Designing a minibinder against a Roadblock/LAMTOR2 domain-containing protein

The target is a Roadblock/LAMTOR2 domain-containing protein from Verrucomicrobiota.

Target sequence: MGQFPQLNQEDLDALDVAMSELLGKSEANVALLVEKAGYLIHQCGNQEAMDATTFATLGSNAYNAVQFMAQLVNEDNFTSLYQQGERYSTLIVNVDENALLVIVFPSHLTVGSMKYYAAPAARAIGERIQLASARAPGVGLDLADLDPADVQALFRKA

Starting binder: DENIIYLLYFSSGTTIEKAEEILAAFQEEEKELEAEGDDDQVKVVRSYINQVESALAQLRRAAQ

Co-folded model of the target and the binder:
Amino acid sequence: MGQFPQLNQEDLDALDVAMSELLGKSEANVALLVEKAGYLIHQCGNQEAMDATTFATLGSNAYNAVQFMAQLVNEDNFTSLYQQGERYSTLIVNVDENALLVIVFPSHLTVGSMKYYAAPAARAIGERIQLASARAPGVGLDLADLDPADVQALFRKA
Amino acid sequence: DENIIYLLYFSSGTTIEKAEEILAAFQEEEKELEAEGDDDQVKVVRSYINQVESALAQLRRAAQ
Repeated sequence: MGQFPQLNQEDLDALDVAMSELLGKSEANVALLVEKAGYLIHQCGNQEAMDATTFATLGSNAYNAVQFMAQLVNEDNFTSLYQQGERYSTLIVNVDENALLVIVFPSHLTVGSMKYYAAPAARAIGERIQLASARAPGVGLDLADLDPADVQALFRKA
Repeated sequence: DENIIYLLYFSSGTTIEKAEEILAAFQEEEKELEAEGDDDQVKVVRSYINQVESALAQLRRAAQ
């Protein structure tokens, strides 16, 4: 069953470490962990004047569309999407069946170097997600059923 | 001591107004947690804010 799992604090911290190390080593501007239905899960770094949540949603849609294009040409091993710009470029790499790693970086940096630094990050993120999945399958909260009191309760401990 | 971080989703009963209301609630909690210096919980509430903002982006696109 391909659903993104519940995370705990240790999981979130591990994701933050992996993504921060990627940024520090690669000199990329921002890294986004995106659930494939378009949800921004975690962000490290910052990109000037970028709406990160909209970027994540559009990035997942683009990745999914290109994955279908790969299927049409019988490409079974599609794992990344690279968008080259004059000032900024974007690399989207697959983490697992439910998650993507989206990286925005200055275009003077090469896609080869970015893939090199992204690979161990994607692997570490995938391993943490696997640990979370093994602990407990995700039980989501429907936004339609929440109210402000429920939000406060999420942060109160017994 | 572990906080469970749920994946937020939205069903057909979710509206833009509802999602905006919940976003405001998370943002208010973020301010309180920052004032308390609880860096771990700030990280958690920001994950929820990211998720609700993603849901809003999708709901707004569907409304066009």

All structures and outcomes described here were predicted by a model, and none was measured experimentally.

Step 1. L8N+F10W+F26W was predicted to bind worse than the starting design and could not be placed reliably. The binder's loop residues Leu8 and Phe10 had touched the target's Leu143, while Phe26, in its first helix, met the target's Val151, Leu154 and Phe155. Polar asparagine and bulky tryptophans may have suited these hydrophobic surfaces poorly.

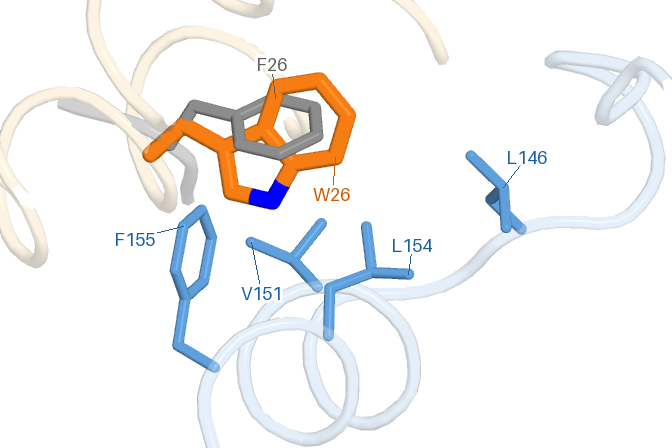
F26W overlaid on the earlier pose near the target's Val151, Leu154 and Phe155, with old side chains gray, new ones orange and target residues blue. Here and below, any dashes link polar atoms that lie close in one sampled model; the description keeps to bonds found in a majority of the models.

Step 2. F10H+K43E+A55Y was less likely to bind, by the model, and its position was uncertain. Lys43, in the binder's second helix, had formed salt bridges with the target's Asp13 and Asp16, which glutamate would probably repel. Histidine also made position 10 more polar, and tyrosine added bulk near the target's Leu143.

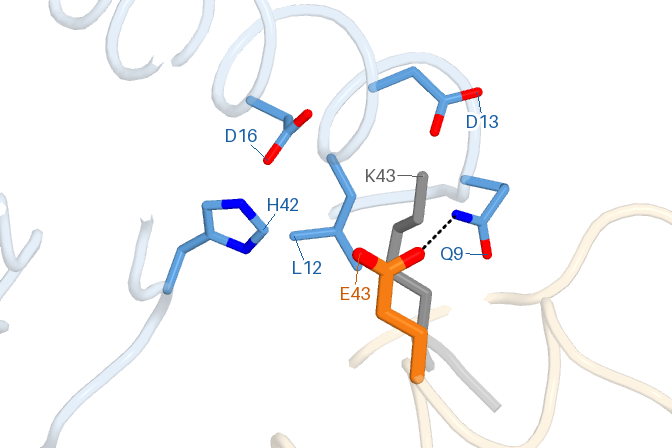
K43E beside the target's Leu12, Asp13 and Asp16.

Step 3. With E2P+G13R+Q58K, the modelled interface improved, and this became the parent sequence. Gly13 had only grazed the target's Ala144, whereas Arg13 lay against it and formed salt bridges with Asp142 and Asp145, a plausible source of the gain. Pro2 traded contact with the target's Asn8 for Lys157 and removed a charge near its Glu10. Lys58 preserved glutamine's contacts with the target's Ala37 backbone and Thr57.

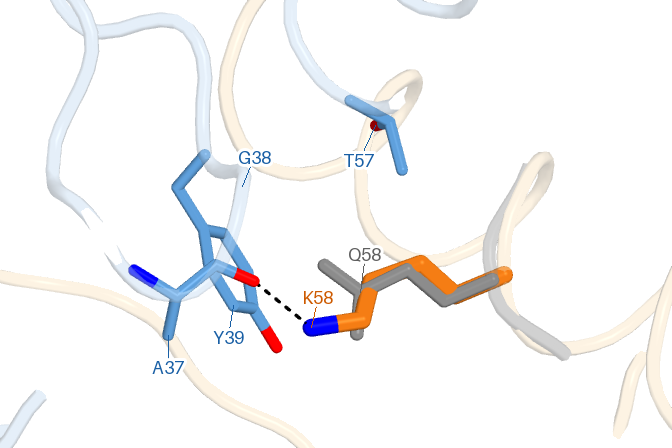
Q58K near the target's Ala37 and Thr57.

Step 4. S11G+I22F+D40Q was predicted to bind worse than the parent sequence. Gly11 gave up serine's hydrogen bonds to the target's Asp142 and may have loosened the loop. This perhaps outweighed Phe22 reaching the target's Leu143 and Pro148, and Gln40 removing a negative charge near its Asp13.

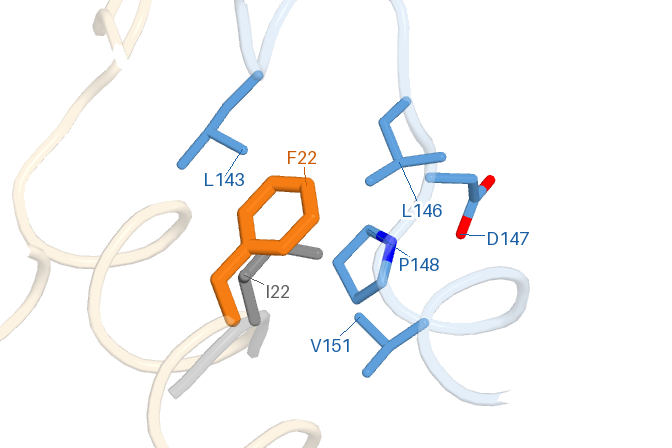
I22F among the target's Leu143, Leu146, Pro148 and Val151.

Step 5. F26V+E32Q+A55E made binding far less likely, by the model, which found no dependable arrangement. Valine was probably too short to replace Phe26 against the target's Val151, Leu154 and Phe155, and Glu55 put a charge where alanine had touched the target's Tyr39. The binder's Glu32 had made no lasting contact.

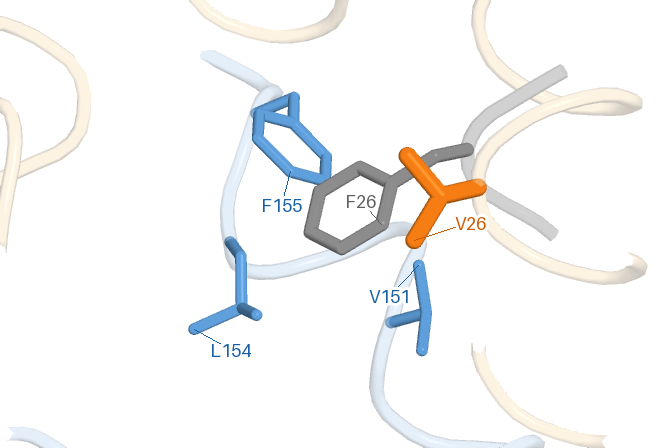
F26V facing the target's Val151, Leu154 and Phe155.

Step 6. For F10K+E53L+A55G, predicted binding was much worse, with the placement unresolved. The binder's Phe10 and Ala55 had both rested on the target's Tyr39, and Glu53 on its Thr53. Losing the aromatic ring and introducing a helix-weakening glycine could each have contributed.

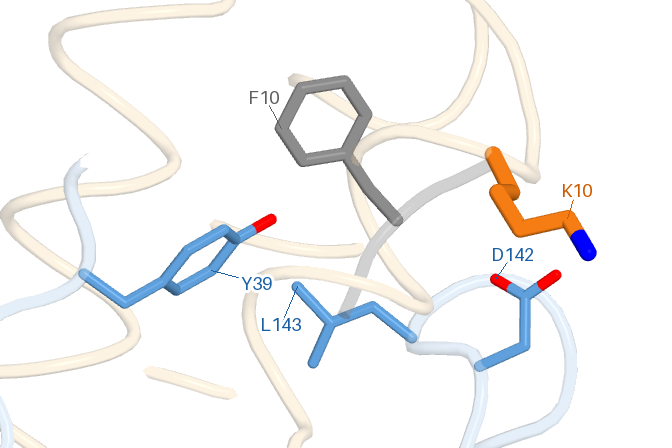
F10K overlaid on the earlier pose near the target's Tyr39 and Leu143.

Step 7. The modelled interface deteriorated with Y6P+L7P. Pro6 still touched the target's Leu141 but lacked tyrosine's reach to Gln6 and Leu154. Pro7 exchanged the target's Met1 and Phe4 for Gln6 and Gly140, retaining the backbone hydrogen bond to Leu141. The binder's Thr14 also lost a hydrogen bond to the target's Asp142. These shifts did not clearly explain the result.

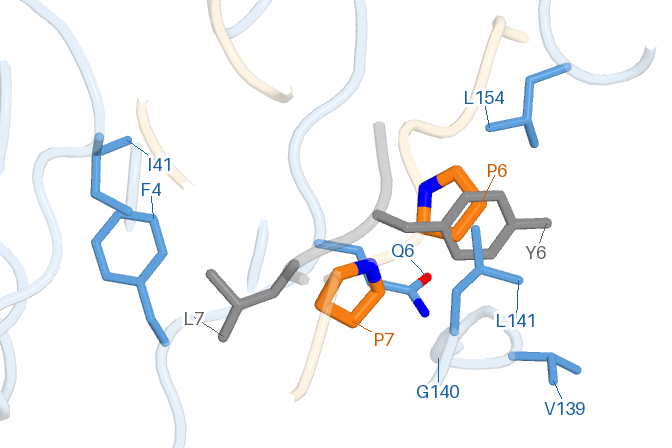
Y6P+L7P near the target's Phe4, Gln6, Leu141 and Leu154.

Step 8. A25Y+F26W+R61E was predicted to bind far worse, and no trustworthy complex emerged. The binder's Ala25 had fitted against the target's Pro148 and Val151, next to Phe26, so enlarging both may have crowded the facing helices. Arg61 had only brushed the target's Thr57.

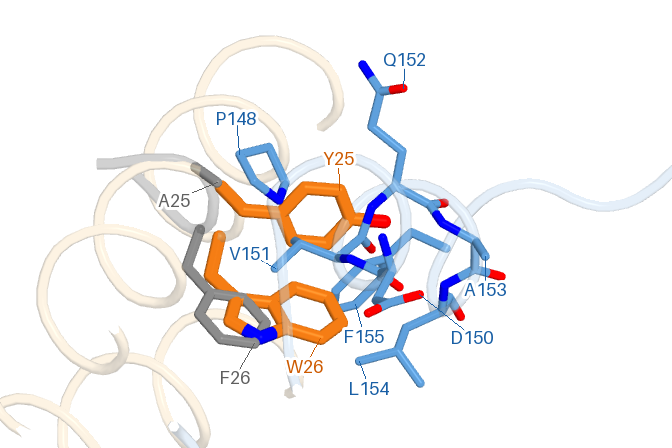
A25Y+F26W overlaid on the earlier pose beside the target's Pro148, Val151, Leu154 and Phe155.

Step 9. By the model, E29L+E53D was less likely to bind. Leu29 still met the target's Phe155, and Asp53 its Thr53. Elsewhere, the binder's Glu36 gained a salt bridge to the target's Arg156, while Tyr9 and Asp40 lost minor contacts. The contacts left the decline largely unexplained.

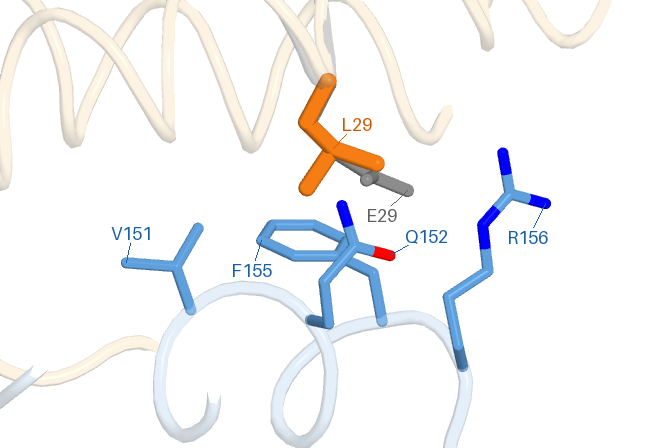
E29L near the target's Phe155 and Arg156.

Step 10. E21D+E53K+K58R gave worse predicted binding and an uncertain orientation. The mutations shortened the side chain touching the target's Pro148, reversed the charge beside its Thr53, and enlarged the group bonded to its Ala37 backbone. Their separate effects could not be distinguished.

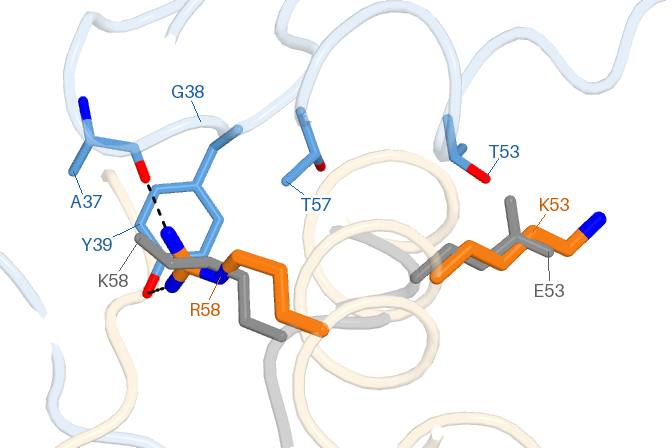
E53K+K58R near the target's Ala37, Thr53 and Thr57.

Step 11. I5F+Y9H+E29D was predicted to bind worse and could not be positioned with confidence. The binder's Ile5 had paired backbones with the target's Leu7, and Tyr9 with its Leu141 and Leu143. A bulkier residue at 5 or a more polar one at 9 might have disturbed that pairing, while Asp29 had less reach toward the target's Phe155.

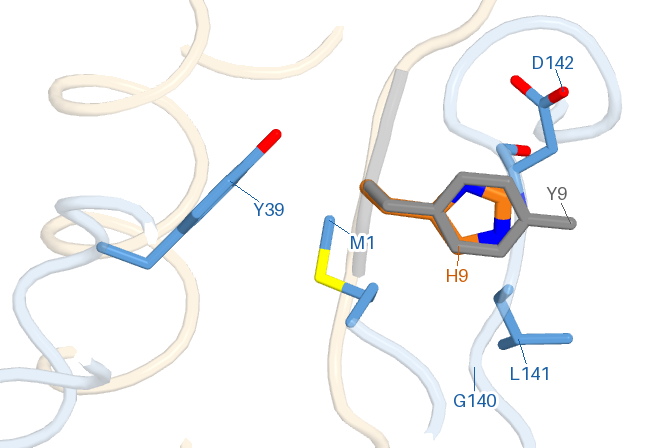
Y9H beside the target's Gly140, Leu141 and Asp142.

Step 12. With Y6P+S47Y, the modelled interface improved greatly, giving a new parent sequence. Ser47 had hydrogen-bonded to the target's Ile41 backbone, whereas Tyr47 spread across the hydrophobic Leu7, Leu12 and Ile41. Pro6 again touched only the target's Leu141. Added nonpolar burial at 47 was a plausible explanation, although neither mutation was tested alone.

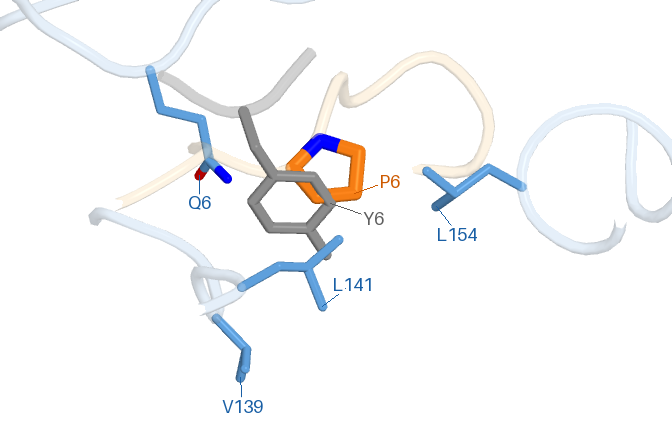
Y6P near the target's Gln6, Leu141 and Leu154.

Step 13. P6Y+R13G was far less likely to bind, by the model, than the new parent sequence. Tyr6 reached the target's Val139 and Leu154, but Gly13 lost the salt bridges to its Asp142 and Asp145. The binder's Asn3 and Ile4 also lost contact with the target's Gln9 and Gln6. Since Tyr47 remained, arginine at 13, proline at 6, or both evidently mattered.

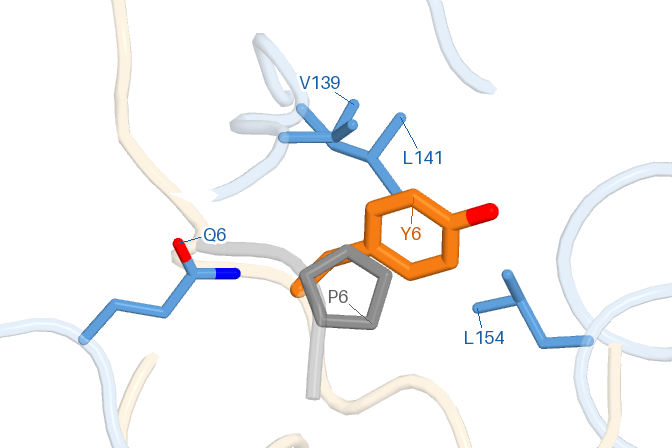
P6Y near the target's Val139, Leu141 and Leu154.

Step 14. L7P+Y9I+A57V was predicted to bind better and was carried forward. Pro7 added contact with the target's Gly140, and Ile9 kept tyrosine's contacts and backbone pairing, perhaps because isoleucine suits extended chains. Val57 reached the target's Thr53, Thr54 and Thr57, where alanine had made no steady contact. The binder's Gln51 gained hydrogen bonds to the target's Glu35 and Leu40 backbone. Both prolines from step 7 were now present, suggesting that their effect depended on the surrounding sequence.

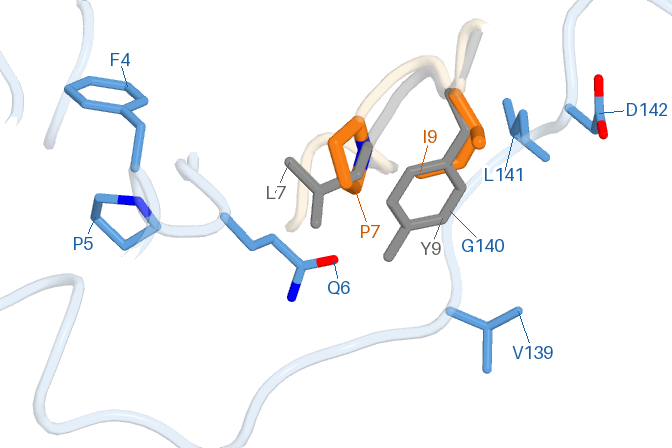
L7P+Y9I beside the target's Gln6, Gly140, Leu141 and Asp142.

Step 15. The modelled interface deteriorated sharply with A19P+E36A. Pro19 touched the target's Leu143 more than alanine had, but proline may have distorted the binder's first helix. Ala36 gave up glutamate's salt bridge with the target's Arg156.

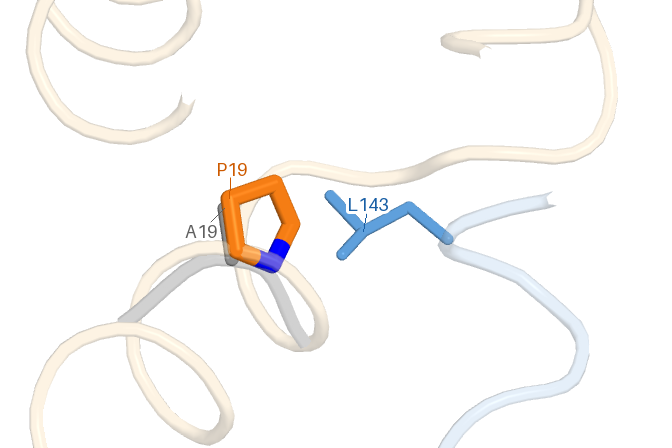
A19P next to the target's Leu143.

Step 16. I4S+I9P+R13K was predicted to bind much worse. Pro9, which has no backbone amide hydrogen, lost isoleucine's hydrogen bonds to the target's Leu141 and Leu143. Ser4 no longer touched the target's Gln6, and Lys13, despite its positive charge, did not maintain arginine's salt bridges. Any of these losses could have contributed.

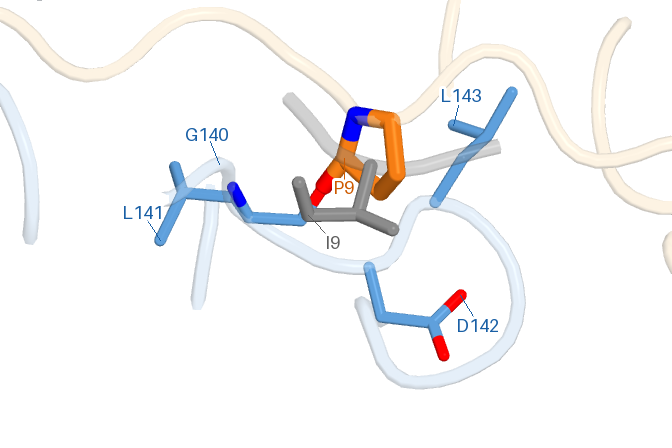
I9P beside the target's Gly140, Leu141, Asp142 and Leu143.

The best design came from step 14 and carried E2P+Y6P+L7P+Y9I+G13R+S47Y+A57V+Q58K. It was predicted to bind far better than the starting design, with a confidently modelled interface.

Final binder: DPNIIPPLIFSSRTTIEKAEEILAAFQEEEKELEAEGDDDQVKVVRYYINQVESALVKLRRAAQ

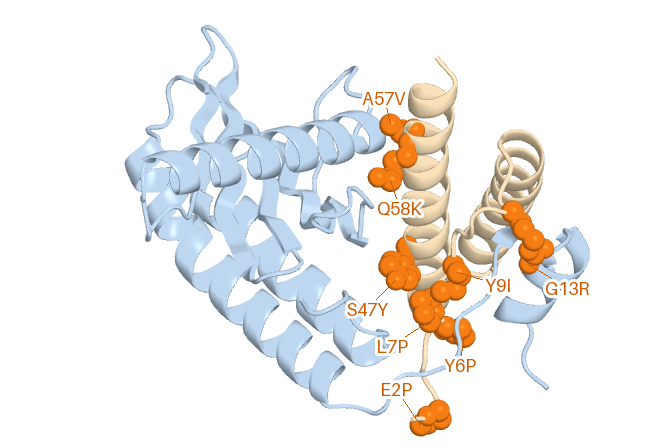
The final complex, with the target pale blue, the binder pale orange and side chains that differ from the start as orange spheres.

The predictions favor a binder whose opening loop pairs backbones with the target: position 5 with Leu7, 7 with Leu141, and 9 with Leu141 and Leu143. Proline was accommodated at 6 and 7, while 9 appears to need a backbone amide hydrogen. The target's acidic residues seem best met by Arg13, at Asp142 and Asp145, and Lys43, at Asp13 and Asp16. Its Arg156 pairs with binder glutamates at 29, 32 and 36.

For packing, the predictions favor Phe10 against the target's Tyr39 and Leu143, small Ala25 and aromatic Phe26 against its Val151 region, Tyr47 against Leu7 and Ile41, and Val57 against the threonine patch. They argue against resizing 25 or 26, replacing Phe10 or Ala55, reversing the charge at 43, and placing proline at 9 or 19. Because every step combined mutations, these preferences remain inferences.